Client: The target is a SiaC family regulatory phosphoprotein domain-containing protein from Cytophagales, possibly just one domain of it: MKNIFLEETDDGPQLNFNFNDGVFEVKGTSMPEHPDEYYREVLTHLQIYVDDPTASKTTMVFKFLYFNTGTNPIIMRLLETLEKLMDKSHKVEVQWVYEHDDMDMKEVGEYFNALTQLDIKLFPIESID

The starting binder is a nanobody, numbered sequentially along its chain: QVKLQESGGGLVQPGESLTLSCAVSVRDIEKYALGWYRQAPGKQREMVASIFSRGFALYLDSVKGRFTVSRDNTKNTVKLQMNSLKPEDTAIYYCNALDIRKRNSPNYWGQGTQVTVSS

Co-folded model of the target and the binder:
């Protein structure tokens, strides 16, 4: 399975999905006109990965500066897909990275942590670059 | 244990407005994300708006600019102001509460209130 790298656009985040290492990153602003199309490849490949993971552990990193409500279902689908790894006793870490003074983004991370069986760890940083 | 009661639904003409209100029976409302979902016949329930304790809100793209969610933590209420209503807004609207301070928290739902926008 090939790794997926999609550069950031004006309305879509950078996607960096390394299936060999089990490290997946979403970074920047997410407000694509068609979220299902923007995220289709990474969602499809992640579903294949969790059925037979090639890495010994899996890390998903969310580094959102902003996202619109249309991105909510995408985040939930990514998390639900990763929950399948818990059934296999596979180590899964989810990181919600936010700028330390962005208390709204912090609460959104807590929201998703409340909705999922995964343990979403909140990481304040000075700046998402 | 968490009880939600919606009000304010009804039948309206396109372009008109409605205000939905929800009374939320909790002691520490600040730890809940509050919101509104809707379900049209034959469709899945979808989030319309969510509002967090500090007032930050997320909206379904098709309602952004027309709908406004607000909360009053002293009165334990969440409201949805729906302006410029369209026939496609016709649905049962459900109030929702989620304790965001706990992992894997249960969603709490009201009984729903019907909004019908005539064509």
């Amino acid at each position: 399975m090939k790794n997926i790298f999609l550069e950031e656009t004006d309305d879509g985040p950078q996607l960096n999905f390394n299936f060999n290492d089990g490290v997946f990153e979403v970074k920047g602003t997410s407000m694509p006109e068609h979220p299902d199309e923007y995220y289709r490849e990474v969602l499809t490949h992640l579903q294949i990965y969790v059925d037979d993971p090639t890495a010994s552990k899996t890390t998903m990193v969310f580094k959102f500066l902003y996202f619109n409500t249309g991105t909510n279902p995408i985040i939930m689908r990514l998390l639900e897909t990763l929950e399948k790894l818990m059934d296999k006793s596979h180590k899964v870490e989810v990181q919600w990275v936010y700028e330390h003074d962005d208390m709204d983004m912090k609460e959104v991370g807590e929201y998703f942590n409340a909705l999922t069986q995964l343990d979403i760890k909140l990481f304040p940083i000075e700046s998402i670059d | 244990q968490v009880k939600l009661q919606e009000s304010g639904g009804g039948l309206v003409q396109p372009g008109e407005s409605l205000t939905l209100s929800c009374a939320v029976s909790v002691r520490d409302i600040e730890k809940y994300a509050l919101g509104w979902y809707r379900q049209a016949p034959g469709k899945q329930r979808e989030m319309v708006a969510s509002i967090f304790s500090r007032g930050f809100a997320l909206y379904l793209d098709s309602v952004k600019g027309r709908f406004t969610v607000s909360r009053d933590n002293t009165k334990n209420t969440v409201k949805l102001q729906m302006n410029s209503l369209k026939p496609e807004d016709t649905a049962i609207y459900y109030c929702n509460a989620l304790d965001i301070r706990k992992r894997n928290s249960p969603n709490y739902w009201g009984q729903g209130t019907q909004v019908t926008v005539s064509s």

Where do they meet?

Consultant: Mainly on a helical stretch of the target, where hydrophobic V108, Y111, A114 and L115 lie beside acidic D104 and E107. The nanobody's CDR2 covers the acidic end, CDR3 reaches toward the loop from T116 to D119, and framework M47 rests on target T69. The structures are computed, and every effect on binding comes from a calculated assessment of the interface, not an experiment.

Client: What happens with F56H and Y59S, both in the binder's CDR2?

Consultant: The design ranks about level with the start, which remains the incumbent. F56 packs on target D104 and V108, while the more polar histidine keeps only D104. S59 and binder D61 gain hydrogen bonds to target T69, possibly offsetting that loss.

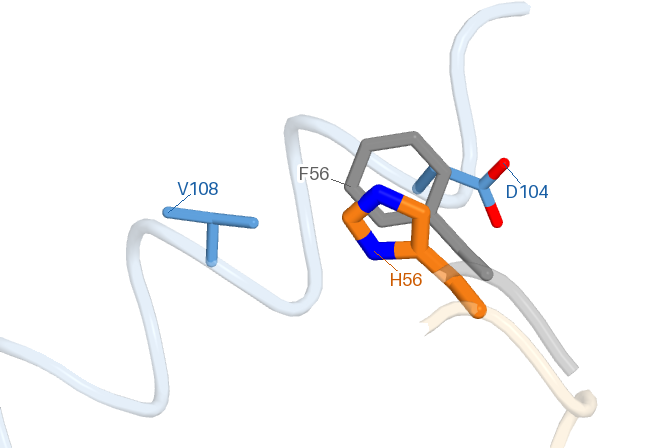
F56H beside D104 and V108, with the old side chain gray, the new one orange and target residues blue. Each close-up shows one of several predicted models, with close polar atoms joined by dashes; the discussion ignores those that don't recur across predictions.

Client: And L58Y, also in CDR2?

Consultant: It is expected to hurt. L58 only grazes target F67, T69 and N72, and with tyrosine the complex cannot be placed reliably. The larger ring may not fit there.

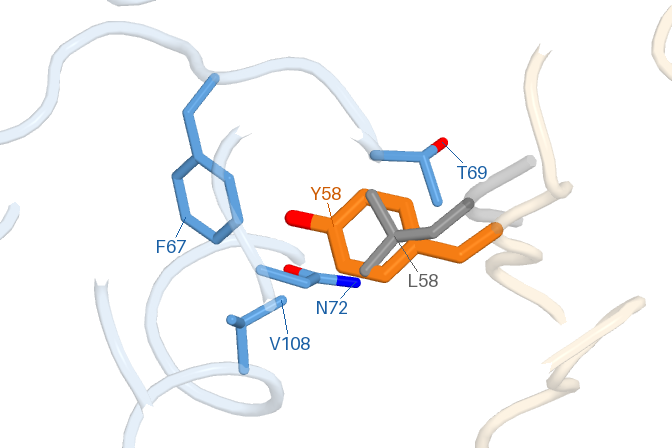
L58Y with target F67, T69, N72 and V108.

Client: What about R103I in CDR3?

Consultant: That ranks worse. The arginine lies against target N113 and D119, polar partners suited to its long, positively charged side chain. Isoleucine offers neither the reach nor the hydrogen-bond donors, which may explain why its binding mode is uncertain.

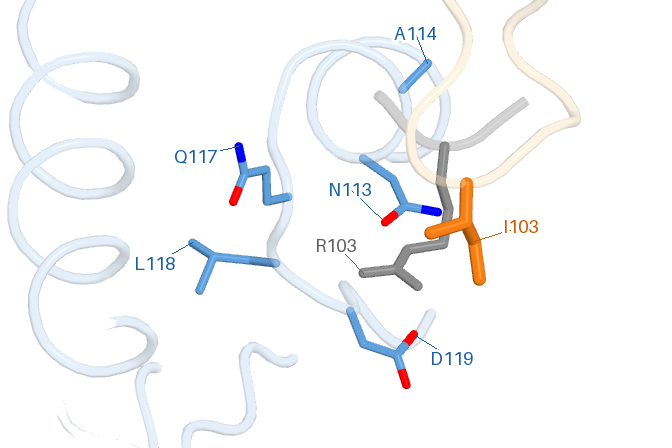
R103I with target N113, L118 and D119.

Client: Suppose CDR2 takes F52Y and Y59D together.

Consultant: The design ranks far worse. In the incumbent, F52 sits against target E107, V108 and Y111, and Y59 just brushes T69. The mutant has no dependable pose, so I cannot separate the added hydroxyl from the added negative charge.

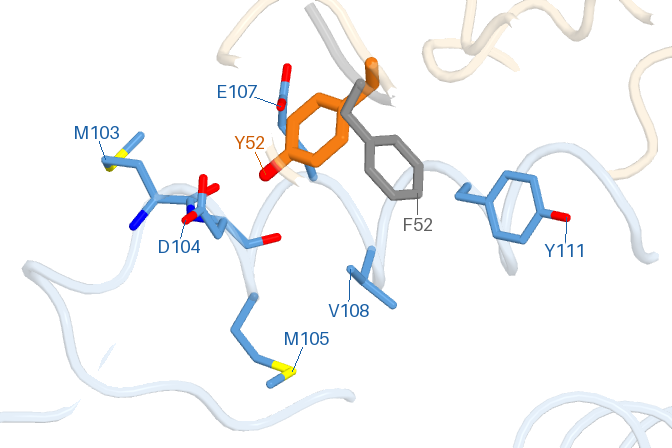
F52Y laid onto the earlier design's pose, near target E107, V108 and Y111.

Client: How about Y59R with S105G in CDR3?

Consultant: The ranking hardly moves, and the incumbent stays. Glycine gives up serine's packing on target A114 but keeps the backbone-to-backbone hydrogen bond, which needs no side chain. Binder I100 picks up contact with A114, while R59 and D61 form hydrogen bonds to target T69.

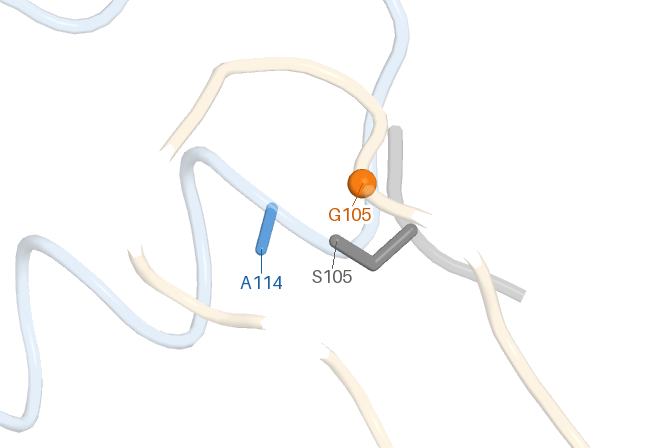
S105G beside target A114.

Client: And two histidines in CDR3, I100H and S105H?

Consultant: Together they are expected to hurt. I100 lies across target E107, E110 and Y111, and little S105 sits against A114. No clear arrangement emerges for the mutant. A polar ring might pack less well at 100 or crowd the backbone bond at 105; either could be responsible.

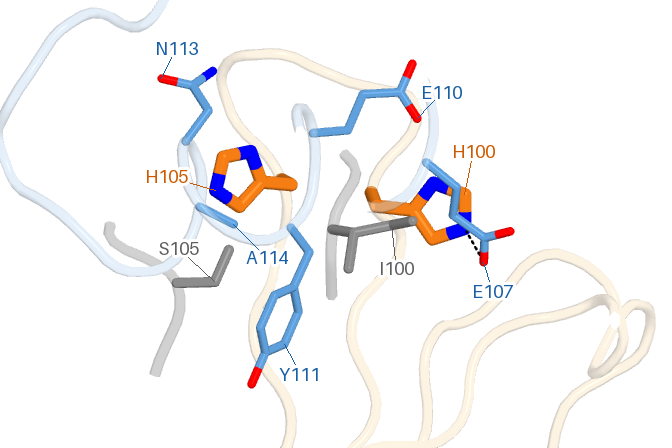
I100H and S105H with target E107, E110, Y111 and A114.

Client: What does Y59A do alone?

Consultant: It ranks about the same and is not kept. Tyrosine and alanine both make only glancing contact with target T69, so the ring appears to contribute little.

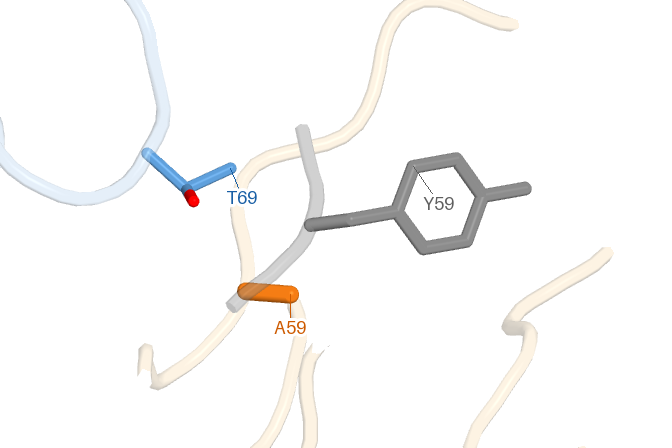
Y59A beside target T69.

Client: What about F56L with R103K?

Consultant: No real change is expected, so the start remains the incumbent. L56 keeps target D104 but loses V108, and binder L58 gains contact with N72. K103 hydrogen-bonds to target N113 and to the backbone at N113, T116 and L118, while binder N104 loses its backbone bonds to N113 and T116. Lysine preserves a long, positive donor, and the loop seems to trade one set of bonds for another.

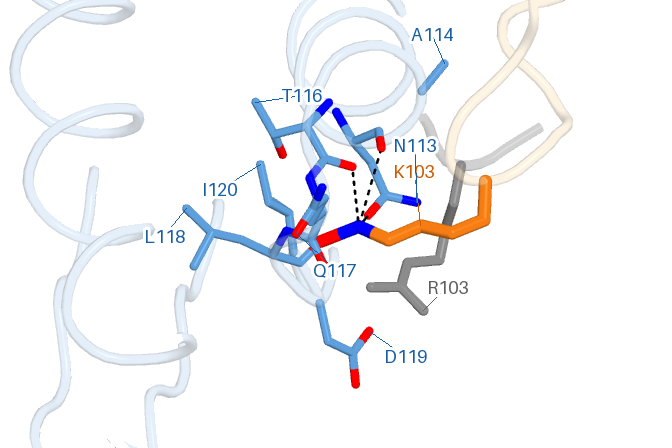
R103K with target N113, T116, L118 and D119.

Client: And L98I with N104L, both in CDR3?

Consultant: This design ranks better and becomes the incumbent. I98 keeps target Y111 and L115 but lets go of A114. L104 retains asparagine's packing on T116 and Q117 and its backbone bond to A114, losing those to N113 and T116. Binder R103 also leaves D119. These losses don't explain the gain. Leucine may bury more nonpolar surface, but neither mutation can take the credit alone.

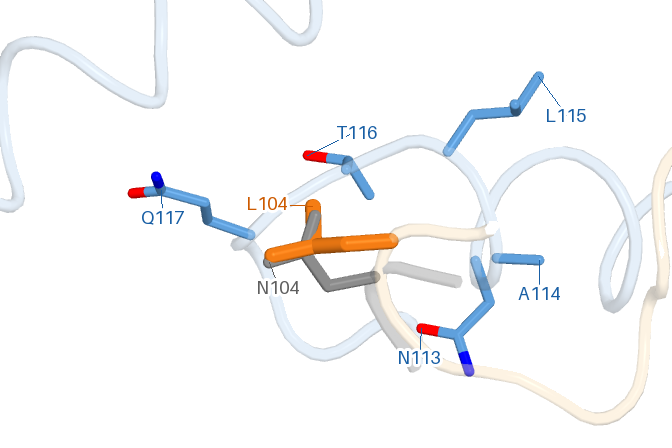
N104L with target N113, A114, T116 and Q117.

Client: From there, what about F56S and L104G?

Consultant: They are expected to hurt a great deal. The incumbent's F56 covers target Y66, D104 and V108, and its L104 rests on T116 and Q117. Shrinking both plausibly strips packing from two ends of the site, and the model finds no convincing placement.

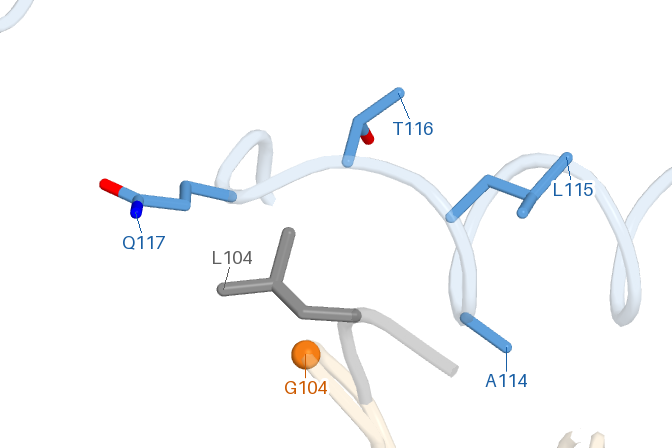
L104G with target A114, T116 and Q117.

Client: What if F52S is paired with L58Y?

Consultant: That ranks far worse, with an unresolved pose. Serine cannot replace the ring lying on target E107, V108 and Y111, and L58, now nestled against Y66 and F67, becomes bulkier. Since L58Y ranks worse alone on the starting design, the damage need not all come from 52.

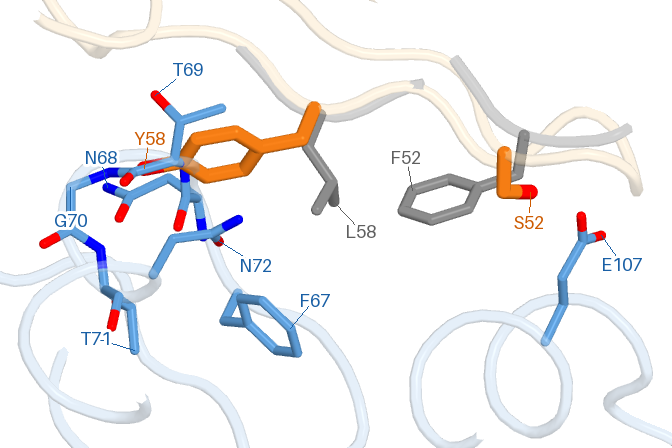
L58Y and F52S laid onto the earlier design's pose, with target F67, T69, N72 and E107.

Client: And F52Y by itself?

Consultant: It ranks far better and is the new incumbent. Tyrosine touches the same target residues as phenylalanine, E107, V108 and Y111, so the contacts don't explain the jump. Its hydroxyl may suit the partly polar surroundings while the ring preserves the packing. This casts suspicion on Y59D in the earlier pairing, although CDR3 also differs between those designs.

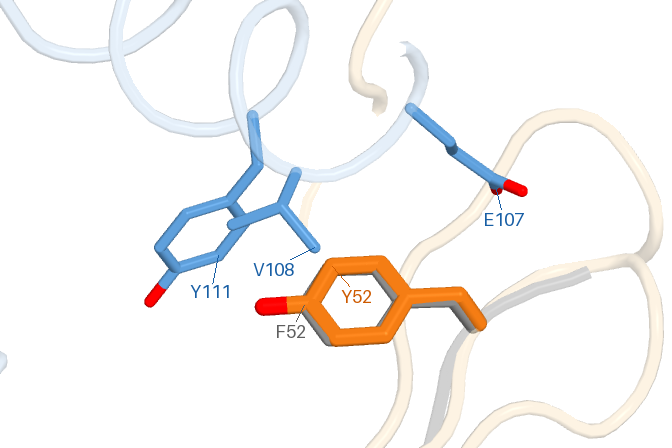
F52Y with target E107, V108 and Y111.

Client: What happens with the reversions Y52F and L104N?

Consultant: The design ranks far worse. F52 keeps the same partners, and N104 keeps the backbone bond to target A114 and packing on Q117, but not T116. Binder R103 regains D119 and S105 regains packing on A114, while I100 loses E110. Removing the hydroxyl could account for much of the drop, so asparagine's share is unclear.

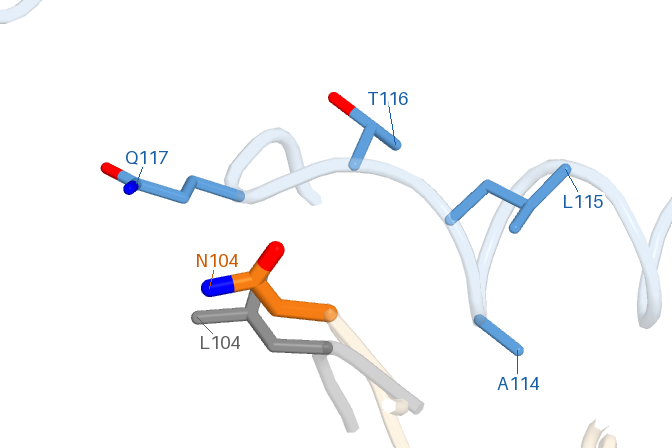
L104N with target A114, T116 and Q117.

Client: How does S53N in CDR2 fare?

Consultant: It is expected to hurt badly. S53 holds target E107 with both a backbone and a side-chain hydrogen bond. Asparagine keeps only the backbone one, and binder I100 loses its contact with E107. The short hydroxyl seems to meet that glutamate at a distance or angle the longer amide cannot match.

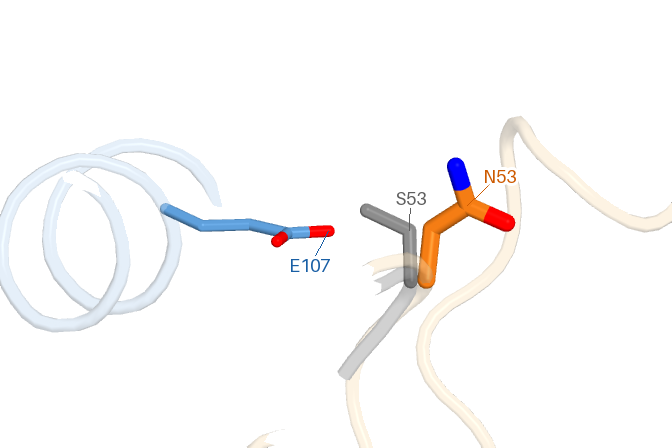
S53N beside target E107.

Client: And R54K with L58Y?

Consultant: Far worse in the ranking, and without a trustworthy pose. In the incumbent, R54 leans on target M103, and L58 on Y66 and F67. Lysine keeps the charge but lacks arginine's broad, flat tip. With L58Y already unfavorable alone, this says little about lysine.

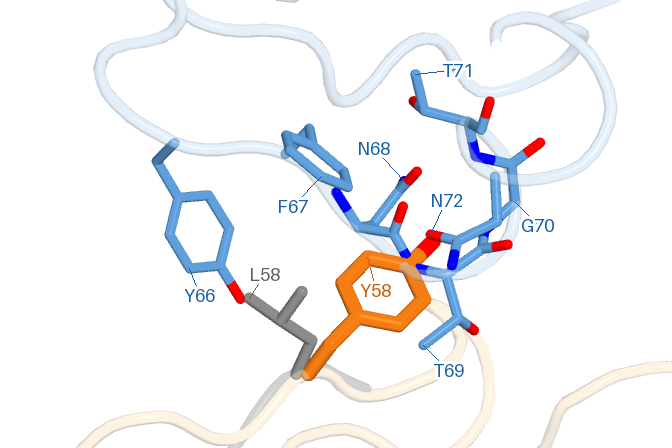
L58Y laid onto the earlier design's pose, near target Y66, F67, T69 and N72.

Client: What about D99S and L104P in CDR3?

Consultant: The pair is expected to hurt considerably. D99 scarcely reaches target A114, whereas L104 bonds to its backbone and packs on T116 and Q117. Proline has no backbone NH and restricts the loop's shape, so it may disrupt that pairing. The mutant's placement is unreliable, though, and D99S could contribute.

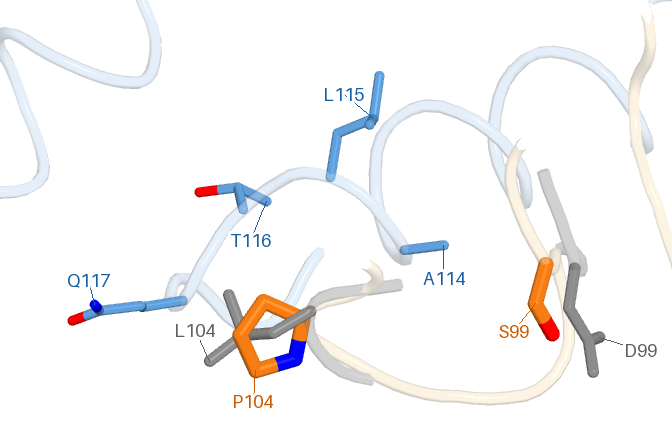
L104P and D99S with target A114, T116 and Q117.

Client: And E30L with A33P in CDR1?

Consultant: This ranks better, making it the incumbent. E30 has no steady target contact, and L30 just grazes E107. P33 packs on target Y111 as alanine does, while binder I100 loses E107 and Y111. The contacts offer no clear explanation. Removing a negative charge near an acidic patch could help, as could stiffening the loop, but the two are not separated.

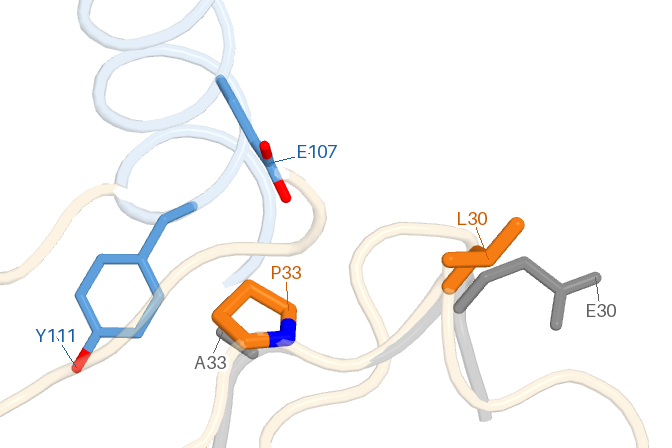
A33P and E30L with target E107 and Y111.

Client: What about L58A with L104F?

Consultant: It ranks far worse, and no firm pose is found. Alanine probably cannot fill leucine's place against target Y66 and F67, and phenylalanine may be too bulky beside T116 and Q117. Either or both could be the cause.

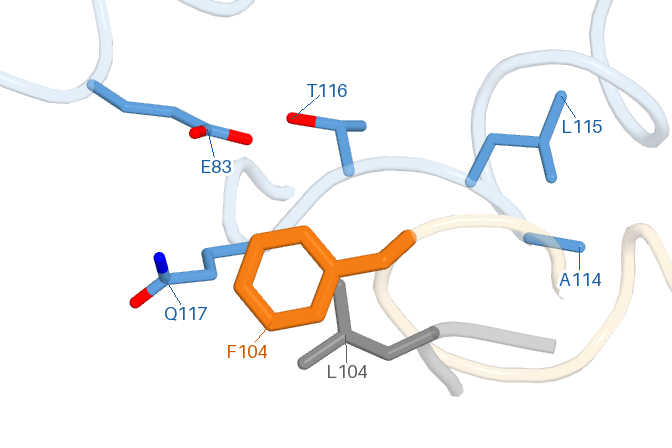
L104F laid onto the earlier design's pose, near target A114, T116 and Q117.

Client: Which design is best overall?

Consultant: The one carrying E30L, A33P, F52Y, L98I and N104L. It ranks far better than the start, and its interface is confidently predicted: QVKLQESGGGLVQPGESLTLSCAVSVRDILKYPLGWYRQAPGKQREMVASIYSRGFALYLDSVKGRFTVSRDNTKNTVKLQMNSLKPEDTAIYYCNAIDIRKRLSPNYWGQGTQVTVSS

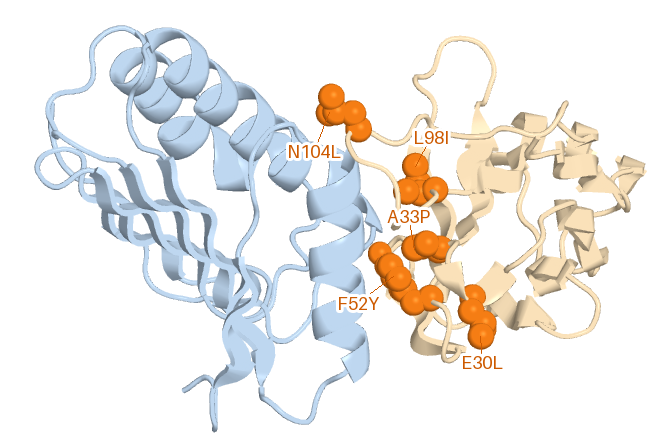
The final complex, target pale blue and binder pale orange, with side chains that differ from the start as orange spheres.

Client: So what does this target want from a binder?

Consultant: The predictions favor tyrosine at binder position 52, against target E107, V108 and Y111, and serine at 53, bonding twice to E107. These have the clearest support from single mutations. In the best design, R54 forms a salt bridge with target D104, F56 and L58 provide hydrophobic cover for Y66 and its neighbors, and P33 and I98 pack on Y111.

In CDR3, they favor a long, positive hydrogen-bond donor at 103, facing target N113 and the L118 backbone. Leucine at 104 and a small residue at 105 go with backbone bonds to A114. Position 59 tolerates several side chains, perhaps because it meets target T69 through its backbone, though the design with aspartate there ranks far worse.

The predictions argue against asparagine at 53, tyrosine at 58 and isoleucine at 103. On weaker evidence from paired mutations, they also discourage very small residues at 52, 56 or 58, histidines at 100 and 105, and glycine, proline or phenylalanine at 104.